User: An arginine juts from a loop beside exposed strands on my target, vacuolar ATP synthase subunit E. How do substitutions in a nanobody affect binding there?

Target: MASRGLSEEEALTEMNKMVAFIKQEAQEKAREIKAKLVKQEQQAIDAQYEKKRKGAEVAQKIAQSNLTNKARLRLLSRREEHLQDLFSTARSAISSLSQDSDRYTKFLEDVILQGFLSILEPEVKVFSRPQDVNTAKVAASRAAEGYKSISGKSVSFTVEGTLSGDLAGGVKLISGSNRISLDNTLDERLRLLEDRMLPEIRKDLFGINENRKFYT

Starting nanobody: QVQLQESGGGLVQAGGSLRLSCTTSGFTYSYGDMSWFRQAPGEEREFVGAIPALVDITDYADSVKGRFTISRDNAKNTFYLQMNSLKTEDTAVYYCAKAGGTIYVDEEENYKYWGQGTQVTVSS

This is the structural model for those sequences.
């Protein structure tokens, strides 16, 4: 889109920083887990097949197909479990950002400024966790000054502490017209990265595996 | 895998009421901005109303404002469209939709996930 503004570039830069952090942590953990679990599942599968092979050859081809499918489903379920563990670890690491007050205040200022620049309306409603209200007010005031400097326009804002305290951090913005919704919570940014990066993370962690579709 | 399933459609007389439900599944993070759209035969899909994630601020198309109410139950991963004072013009297939980021809530291009739709028919 040719109308991409400075705030969109700043949001992409911040997302790219989070992507790099999340990808590195997820890749390191998943390599360690994958090797151990693949070995364990292979040993179980081999034992299961050897037992079946000795049992009966004549009518067993049909039963063997069922056991092979069950073993495949079990392996796939374990892969998904490990990916969920990796994103849980990444979420914990990201949530620690809100514990560094100076970095967190700057983060809030940047994402609120990005929101003001994306919305371009004279009024914006800012929502934070209850524990973040004072920090978000400071960040929003500094973001409004930055918005004036960059756009030449003023913005008025409100800050309400009505987001769940269980969130990892960040803010939600709603335009004064209620027509524009922007979720700049850390939780949503992780979710967006999870949605974008899962295909690449699976490729990096598991390679081109035997279940990959080959032009069929 | 994200899935949305609408339910609660049917035939109702003008002036009546109907409540639609949209159940979401397949999310590790169960929230997102949610909206209702509708499509009458031979027409383009139009915005009905939205409820952003994490806040209790709803927005509605002018044609339904005051008659329709959106709400949600986060424990059940379900959001609702309560339709009151129904008119024959409200006859349409109603779709729930879920956004994947920053959106203009009334633009269907911003919604990544869609349900299959539920038919609402308002008779005179």
């Amino acid at each position: 889109m040719a109308s991409r503004g400075l705030s969109e570039e700043e949001a992409l830069t911040e997302m790219n920083k989070m992507v790099a952090f999340i990808k590195q942590e997820a890749q390191e953990k998943a390599r360690e887990i994958k090797a151990k679990l693949v070995k364990q599942e292979q040993q179980a599968i081999d034992a299961q097949y050897e037992k079946k092979r000795k049992g009966a050859e004549v009518a067993q081809k049909i039963a063997q197909s069922n056991l092979t499918n069950k073993a495949r489903l079990r392996l796939l379920s374990r892969r998904e479990e490990h990916l969920q563990d990796l994103f849980s670890t990444a979420r914990s690491a990201i949530s620690s950002l809100s514990q560094d007050s100076d970095r967190y205040t700057k983060f809030l200022e940047d994402v609120i400024l990005q929101g003001f620049l994306s919305i371009l309306e004279p009024e914006v409603k800012v929502f934070s966790r209850p524990q973040d209200v004072n920090t978000a007010k400071v960040a929003a005031s500094r973001a409004a000054e930055g918005y004036k400097s960059i756009s030449g326009k003023s913005v008025s804002f409100t800050v309400e502490g009505t987001l769940s305290g269980d969130l990892a951090g960040g803010v939600k913005l709603i335009s004064g017209s209620n027509r524009i919704s922007l979720d700049n919570t850390l939780d949503e940014r992780l979710r967006l990265l999870e949605d974008r990066m899962l295909p690449e993370i699976r490729k990096d962690l598991f390679g081109i595996n035997e279940n990959r579709k080959f032009y069929t | 895998q994200v899935q949305l399933q609408e339910s609660g459609g049917g035939l109702v007389q003008a002036g009546g009421s109907l409540r639609l439900s949209c159940t979401t599944s397949g999310f590790t993070y169960s929230y997102g901005d949610m909206s209702w759209f509708r499509q009458a035969p031979g027409e383009e899909r139009e915005f009905v109303g939205a409820i952003p994630a994490l806040v209790d601020i709803t927005d509605y198309a002018d044609s339904v404002k005051g008659r329709f109410t959106i709400s949600r139950d986060n424990a059940k991963n379900t959001f609702y469209l309560q339709m009151n004072s129904l008119k024959t013009e409200d006859t349409a297939v109603y779709y729930c939709a879920k956004a994947g980021g920053t959106i203009y809530v009334d633009e269907e291009e911003n919604y990544k996930y869609w349900g299959q739709g539920t038919q609402v028919t308002v008779s005179s």

Reply: Every structure and change in binding here is predicted, not measured. Each step is compared with the parent sequence, the best design so far. Numbering is sequential along each chain, not by an antibody scheme.

User: The nanobody's Ala53, in CDR2, hydrogen-bonds through its backbone to target Lys172. Is Ala53Ser predicted to be an improvement?

Reply: Yes, an improvement, and it is carried forward. Serine keeps the backbone bond and adds one from its hydroxyl to the same lysine. That probably outweighs the loss of a bond between binder Gly100 and target Arg191.

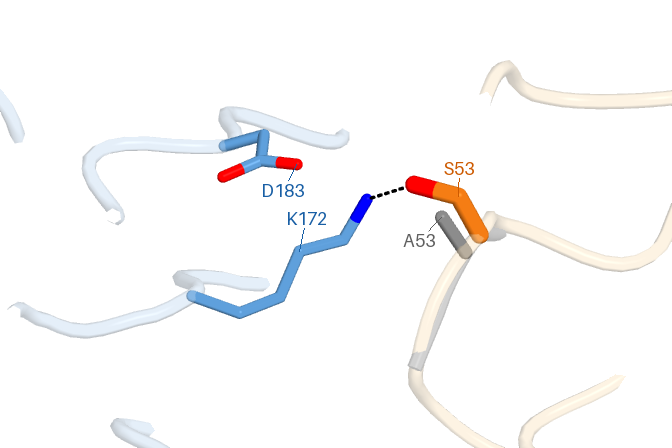
Ala53Ser near target Lys172 and Asp183, with the old side chain gray, the new one orange and target residues blue. Dashes in these pictures mark polar contacts in a single prediction; a bond that most other predictions lack is treated as absent in the text.

User: Asp59 in CDR2 touches target Asn178 and forms a salt bridge with target Arg179. Label Asp59Leu as gain, loss or neutral.

Reply: A large predicted gain, giving a new parent sequence. Leucine lies against Arg179, and binder Ile57 gains contact with target Ile174. Arginine offers a hydrocarbon stem as well as a charge, and covering it seems worth more here than the salt bridge.

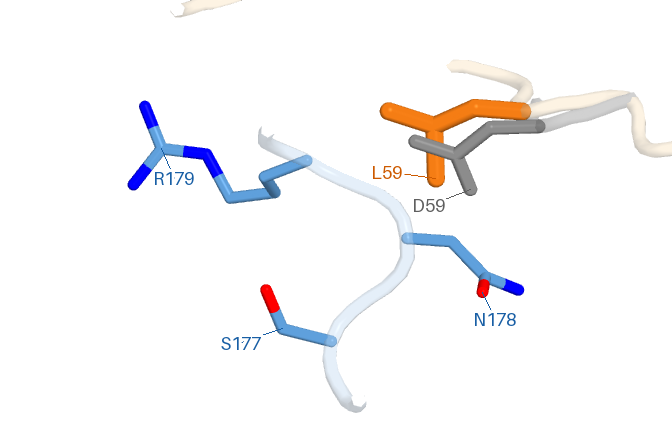
Asp59Leu beside target Ser177, Asn178 and Arg179.

User: Leu59 rests on target Arg179, while Gly101 in CDR3 grazes target Arg191. Should I expect Leu59Phe+Gly101Asn to leave binding intact, or change it?

Reply: Expect a change for the better, so both are kept. Phenylalanine spans target Asn178 and Arg179, and binder Tyr104 and Asp106 also settle against that arginine. Asn101 only brushes target Leu192. The broader ring may help, but neither substitution is tested alone.

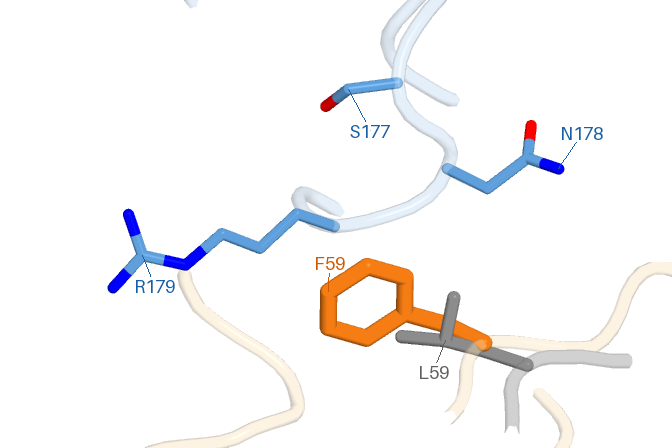
Leu59Phe beside target Ser177, Asn178 and Arg179.

User: Val105 in CDR3 leans on target Arg179, and their backbones share a hydrogen bond. Is Val105Ile predicted to improve on the parent sequence?

Reply: No, roughly equal, so valine stays. Isoleucine preserves both interactions and reaches target Ser181, while binder Glu107 gains a salt bridge to Arg179. Apparently these extras add little.

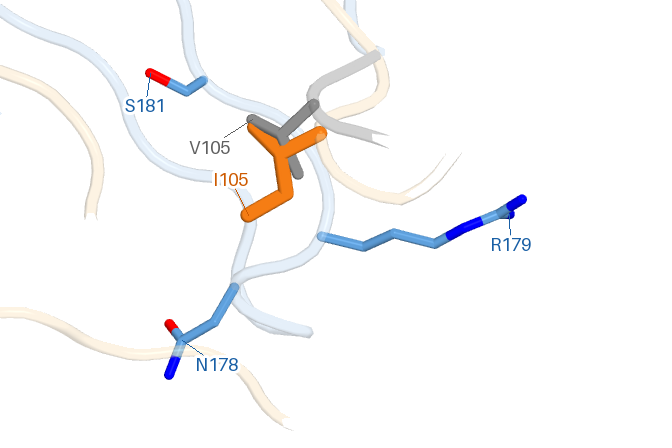
Val105Ile with target Asn178, Arg179 and Ser181.

User: Glu107 in CDR3 only skims target Arg179 in the parent sequence. Is Glu107Arg a gain, a loss or neutral?

Reply: Neutral in the prediction, and not kept. The new arginine finds no lasting target contact, suggesting that this position is too peripheral for its charge to matter much.

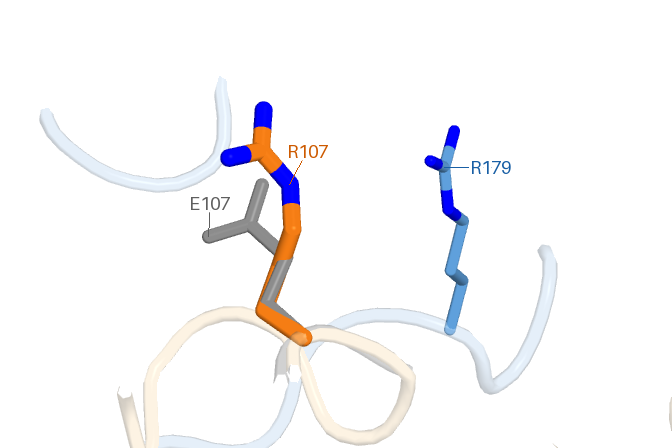
Glu107Arg near target Arg179.

User: Ile103 in CDR3 touches target Ile180 and bonds backbone to backbone with target Ser181, as Val105 does with Arg179. Should I expect Ile103His+Val105Asp to change binding?

Reply: Yes, predicted binding is far worse, and the pair is dropped. Histidine retains the contacts of Ile103, but Asp105 loses the backbone bond and hardly meets Arg179. Binder Tyr104 also leaves target Ile180. Disrupted backbone pairing is a plausible cause, though either substitution could contribute.

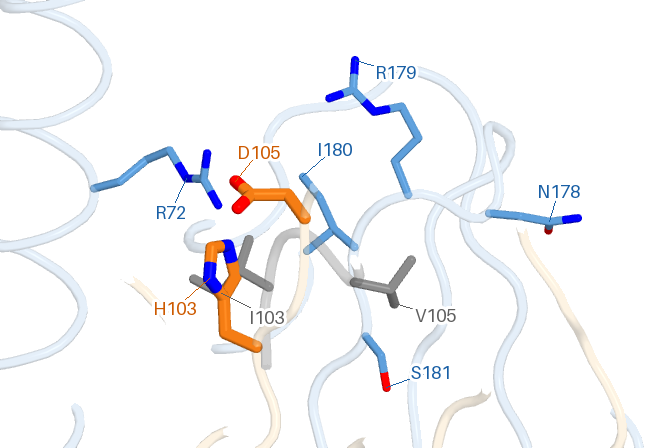
Ile103His+Val105Asp with target Asn178, Arg179, Ile180 and Ser181.

User: Is Ile103Ser, replacing that same side chain against target Ile180, predicted to be an improvement?

Reply: No, about level, so isoleucine remains. Serine gives up the Ile180 contact but holds the bond to target Ser181, which suggests that the backbone matters more here than the side chain.

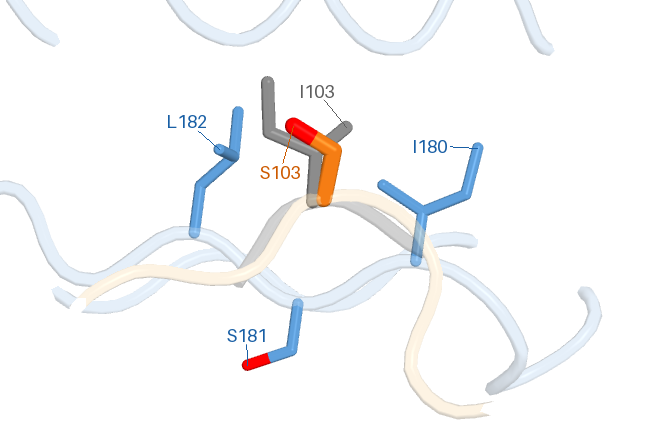
Ile103Ser alongside target Ile180, Ser181 and Leu182.

User: Ser53 bonds to target Lys172, and Phe59 covers target Asn178 and Arg179. How would you label Ser53Glu+Phe59Ile?

Reply: A large predicted loss, so the parent sequence stands. The nanobody cannot be placed reliably on the target, leaving no contacts to explain the result or divide the blame.

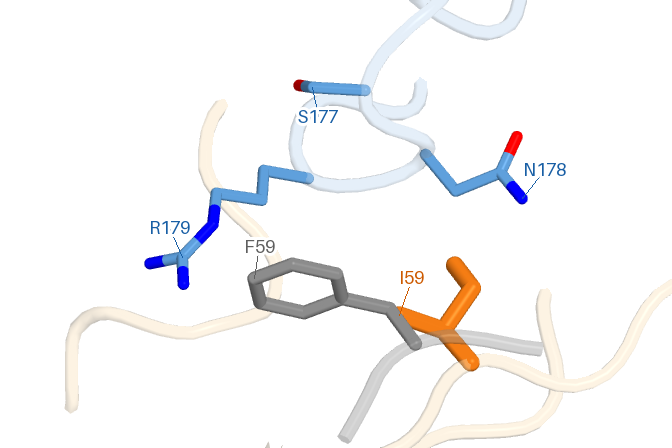
Phe59Ile near target Ser177, Asn178 and Arg179.

User: Met34 in CDR1 has no persistent contact with the target. Should Met34Ser leave binding intact?

Reply: It is predicted to change it for the better, and joins the parent sequence. Serine makes no stable target contact either, so contacts do not explain the gain. An indirect effect on neighbouring binder Asp33, which pairs with target Lys172, is only a possibility.

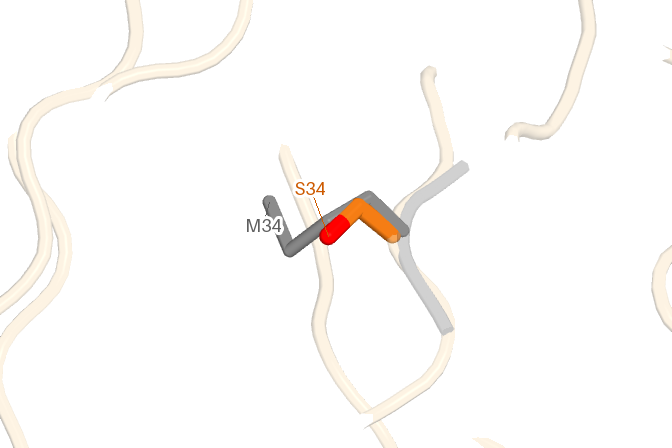
Met34Ser, with no target residue close enough to be drawn.

User: Val55 in CDR2 sits against target Phe127 and Ile174. Does Val55Tyr improve predicted binding?

Reply: No, it is a long step backward, and valine stays. Tyrosine meets target Thr162 instead, and the nanobody shifts. Binder Pro52 parts from target Ser181, and binder Ser53 loses its backbone bond to target Lys172. The ring is probably too bulky for valine's hydrophobic niche.

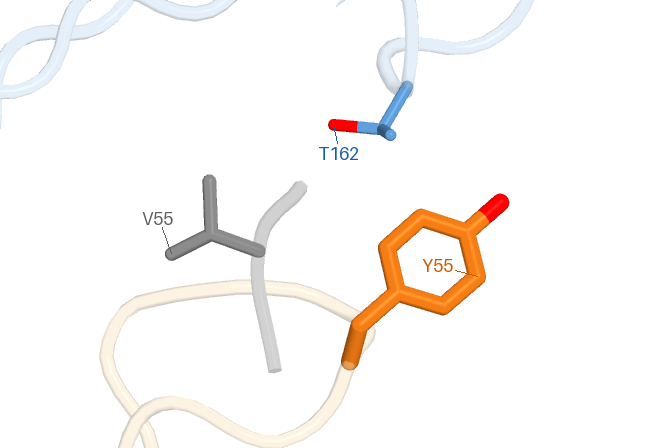
Val55Tyr near target Thr162, with the old binder laid onto the new pose.

User: Ser53 holds target Lys172 through both backbone and hydroxyl. Gain, loss or neutral for Ser53Trp?

Reply: A predicted loss, so serine is retained. Tryptophan keeps only the backbone bond. Since alanine also trails serine, the hydroxyl's bond to the lysine looks like the useful feature.

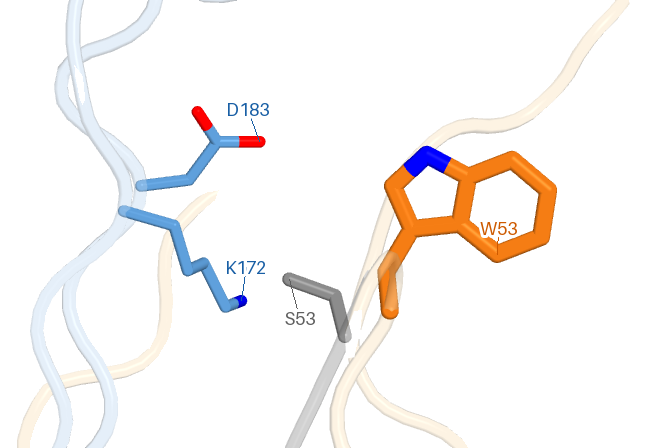
Ser53Trp near target Lys172 and Asp183.

User: Ile57 in CDR2 contacts target Phe127, Ile174 and Asn178. Should I expect Ile57Leu to preserve binding or alter it?

Reply: Expect it to stay intact, with the parent sequence unchanged. Leucine loses Asn178, which binder Thr58 picks up through a backbone bond, but still covers the two hydrophobic residues. Either isomer seems adequate for that patch.

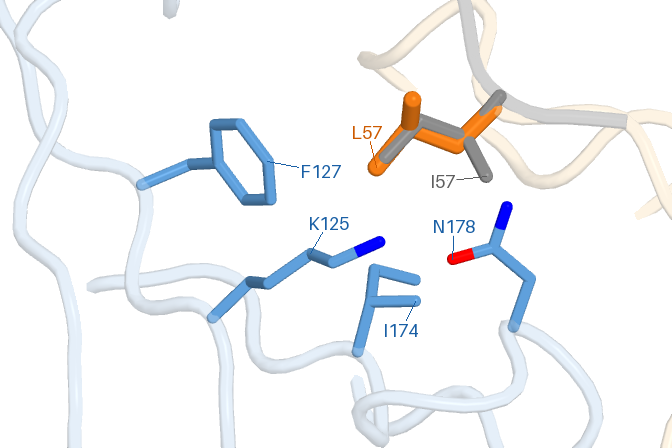
Ile57Leu among target Lys125, Phe127, Ile174 and Asn178.

User: Ser53 bonds to target Lys172, while Asp106 in CDR3 lies against target Arg179 in a salt bridge. Is Ser53Gln+Asp106Lys a predicted improvement?

Reply: No, a major setback, and neither is kept. No dependable arrangement of the complex emerges. Lysine might repel Arg179, and glutamine might fit poorly in serine's place, but these are chemical guesses.

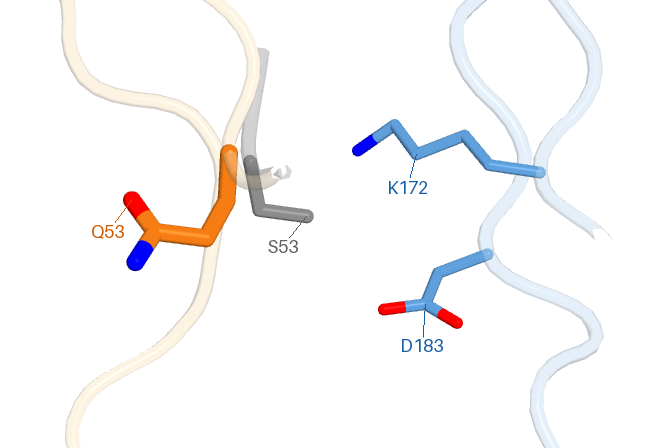
Ser53Gln near target Lys172 and Asp183.

User: Phe59 lies across target Asn178 and Arg179. Which label fits Phe59Asp?

Reply: A predicted loss, so phenylalanine stays. Aspartate touches only Asn178, without the salt bridge it makes in the starting design, and binder Ile103 slips off target Ile180. This again suggests that nonpolar surface serves position 59 better than charge.

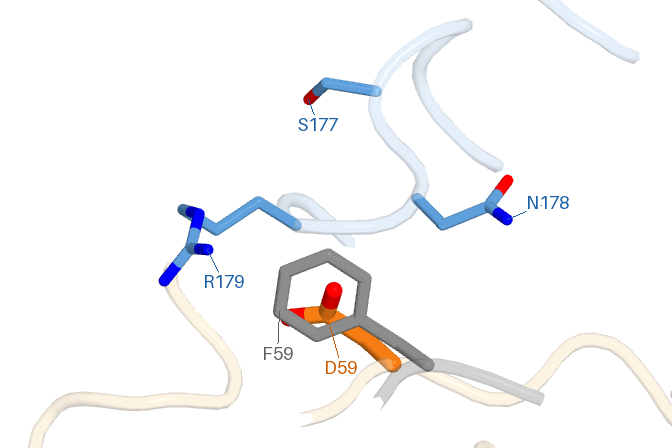
Phe59Asp beside target Ser177, Asn178 and Arg179.

User: Asp106 has both close contact and charge pairing with target Arg179. Would Asp106Pro leave binding intact?

Reply: It is predicted to change it for the worse, and is set aside. Proline scarcely reaches Arg179, and binder Ile57 and Ile103 lose their hold on target Asn178 and Ile180, respectively. The missing salt bridge probably matters, though proline may also distort the loop.

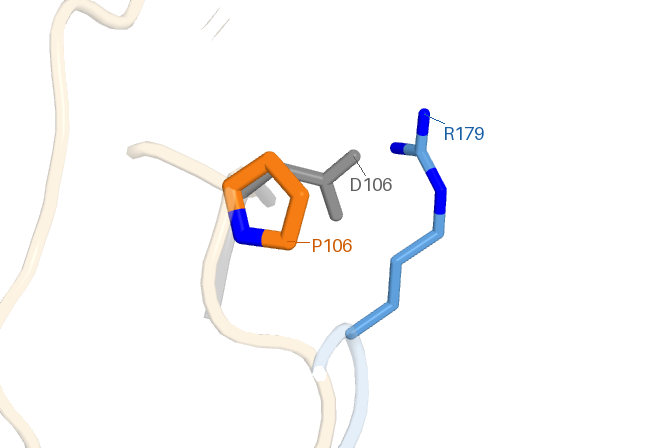
Asp106Pro near target Arg179.

User: Which design comes out best, and what does this target want from a binder?

Reply: The best carries Met34Ser+Ala53Ser+Asp59Phe+Gly101Asn. It is predicted to bind far better than the start, with a confidently modelled interface.

Its sequence: QVQLQESGGGLVQAGGSLRLSCTTSGFTYSYGDSSWFRQAPGEEREFVGAIPSLVDITFYADSVKGRFTISRDNAKNTFYLQMNSLKTEDTAVYYCAKAGNTIYVDEEENYKYWGQGTQVTVSS

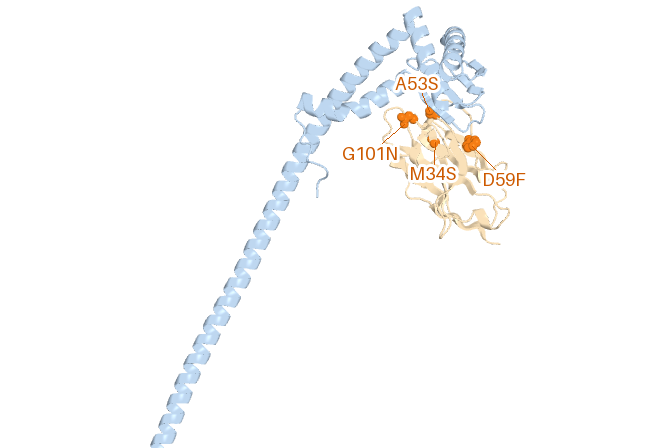
The whole final complex, with the target pale blue, the binder pale orange and side chains that differ from the start as orange spheres.

The predictions favor surrounding target Arg179 with an aromatic ring at binder position 59, a branched nonpolar residue at 105 and aspartate at 106. They also favor backbone pairing from binder positions 103 and 105 to target Ser181 and Arg179. Target Lys172 is served by binder Asp33 and a small hydrogen-bonding serine at 53, while target Phe127 and Ile174 suit a compact valine at 55 and isoleucine or leucine at 57. Serine is preferred to methionine at binder position 34, for unclear reasons.

On the binder, the predictions argue against bulky rings at 53 or 55, aspartate at 59, proline at 106, and changes that break the backbone pairing of CDR3.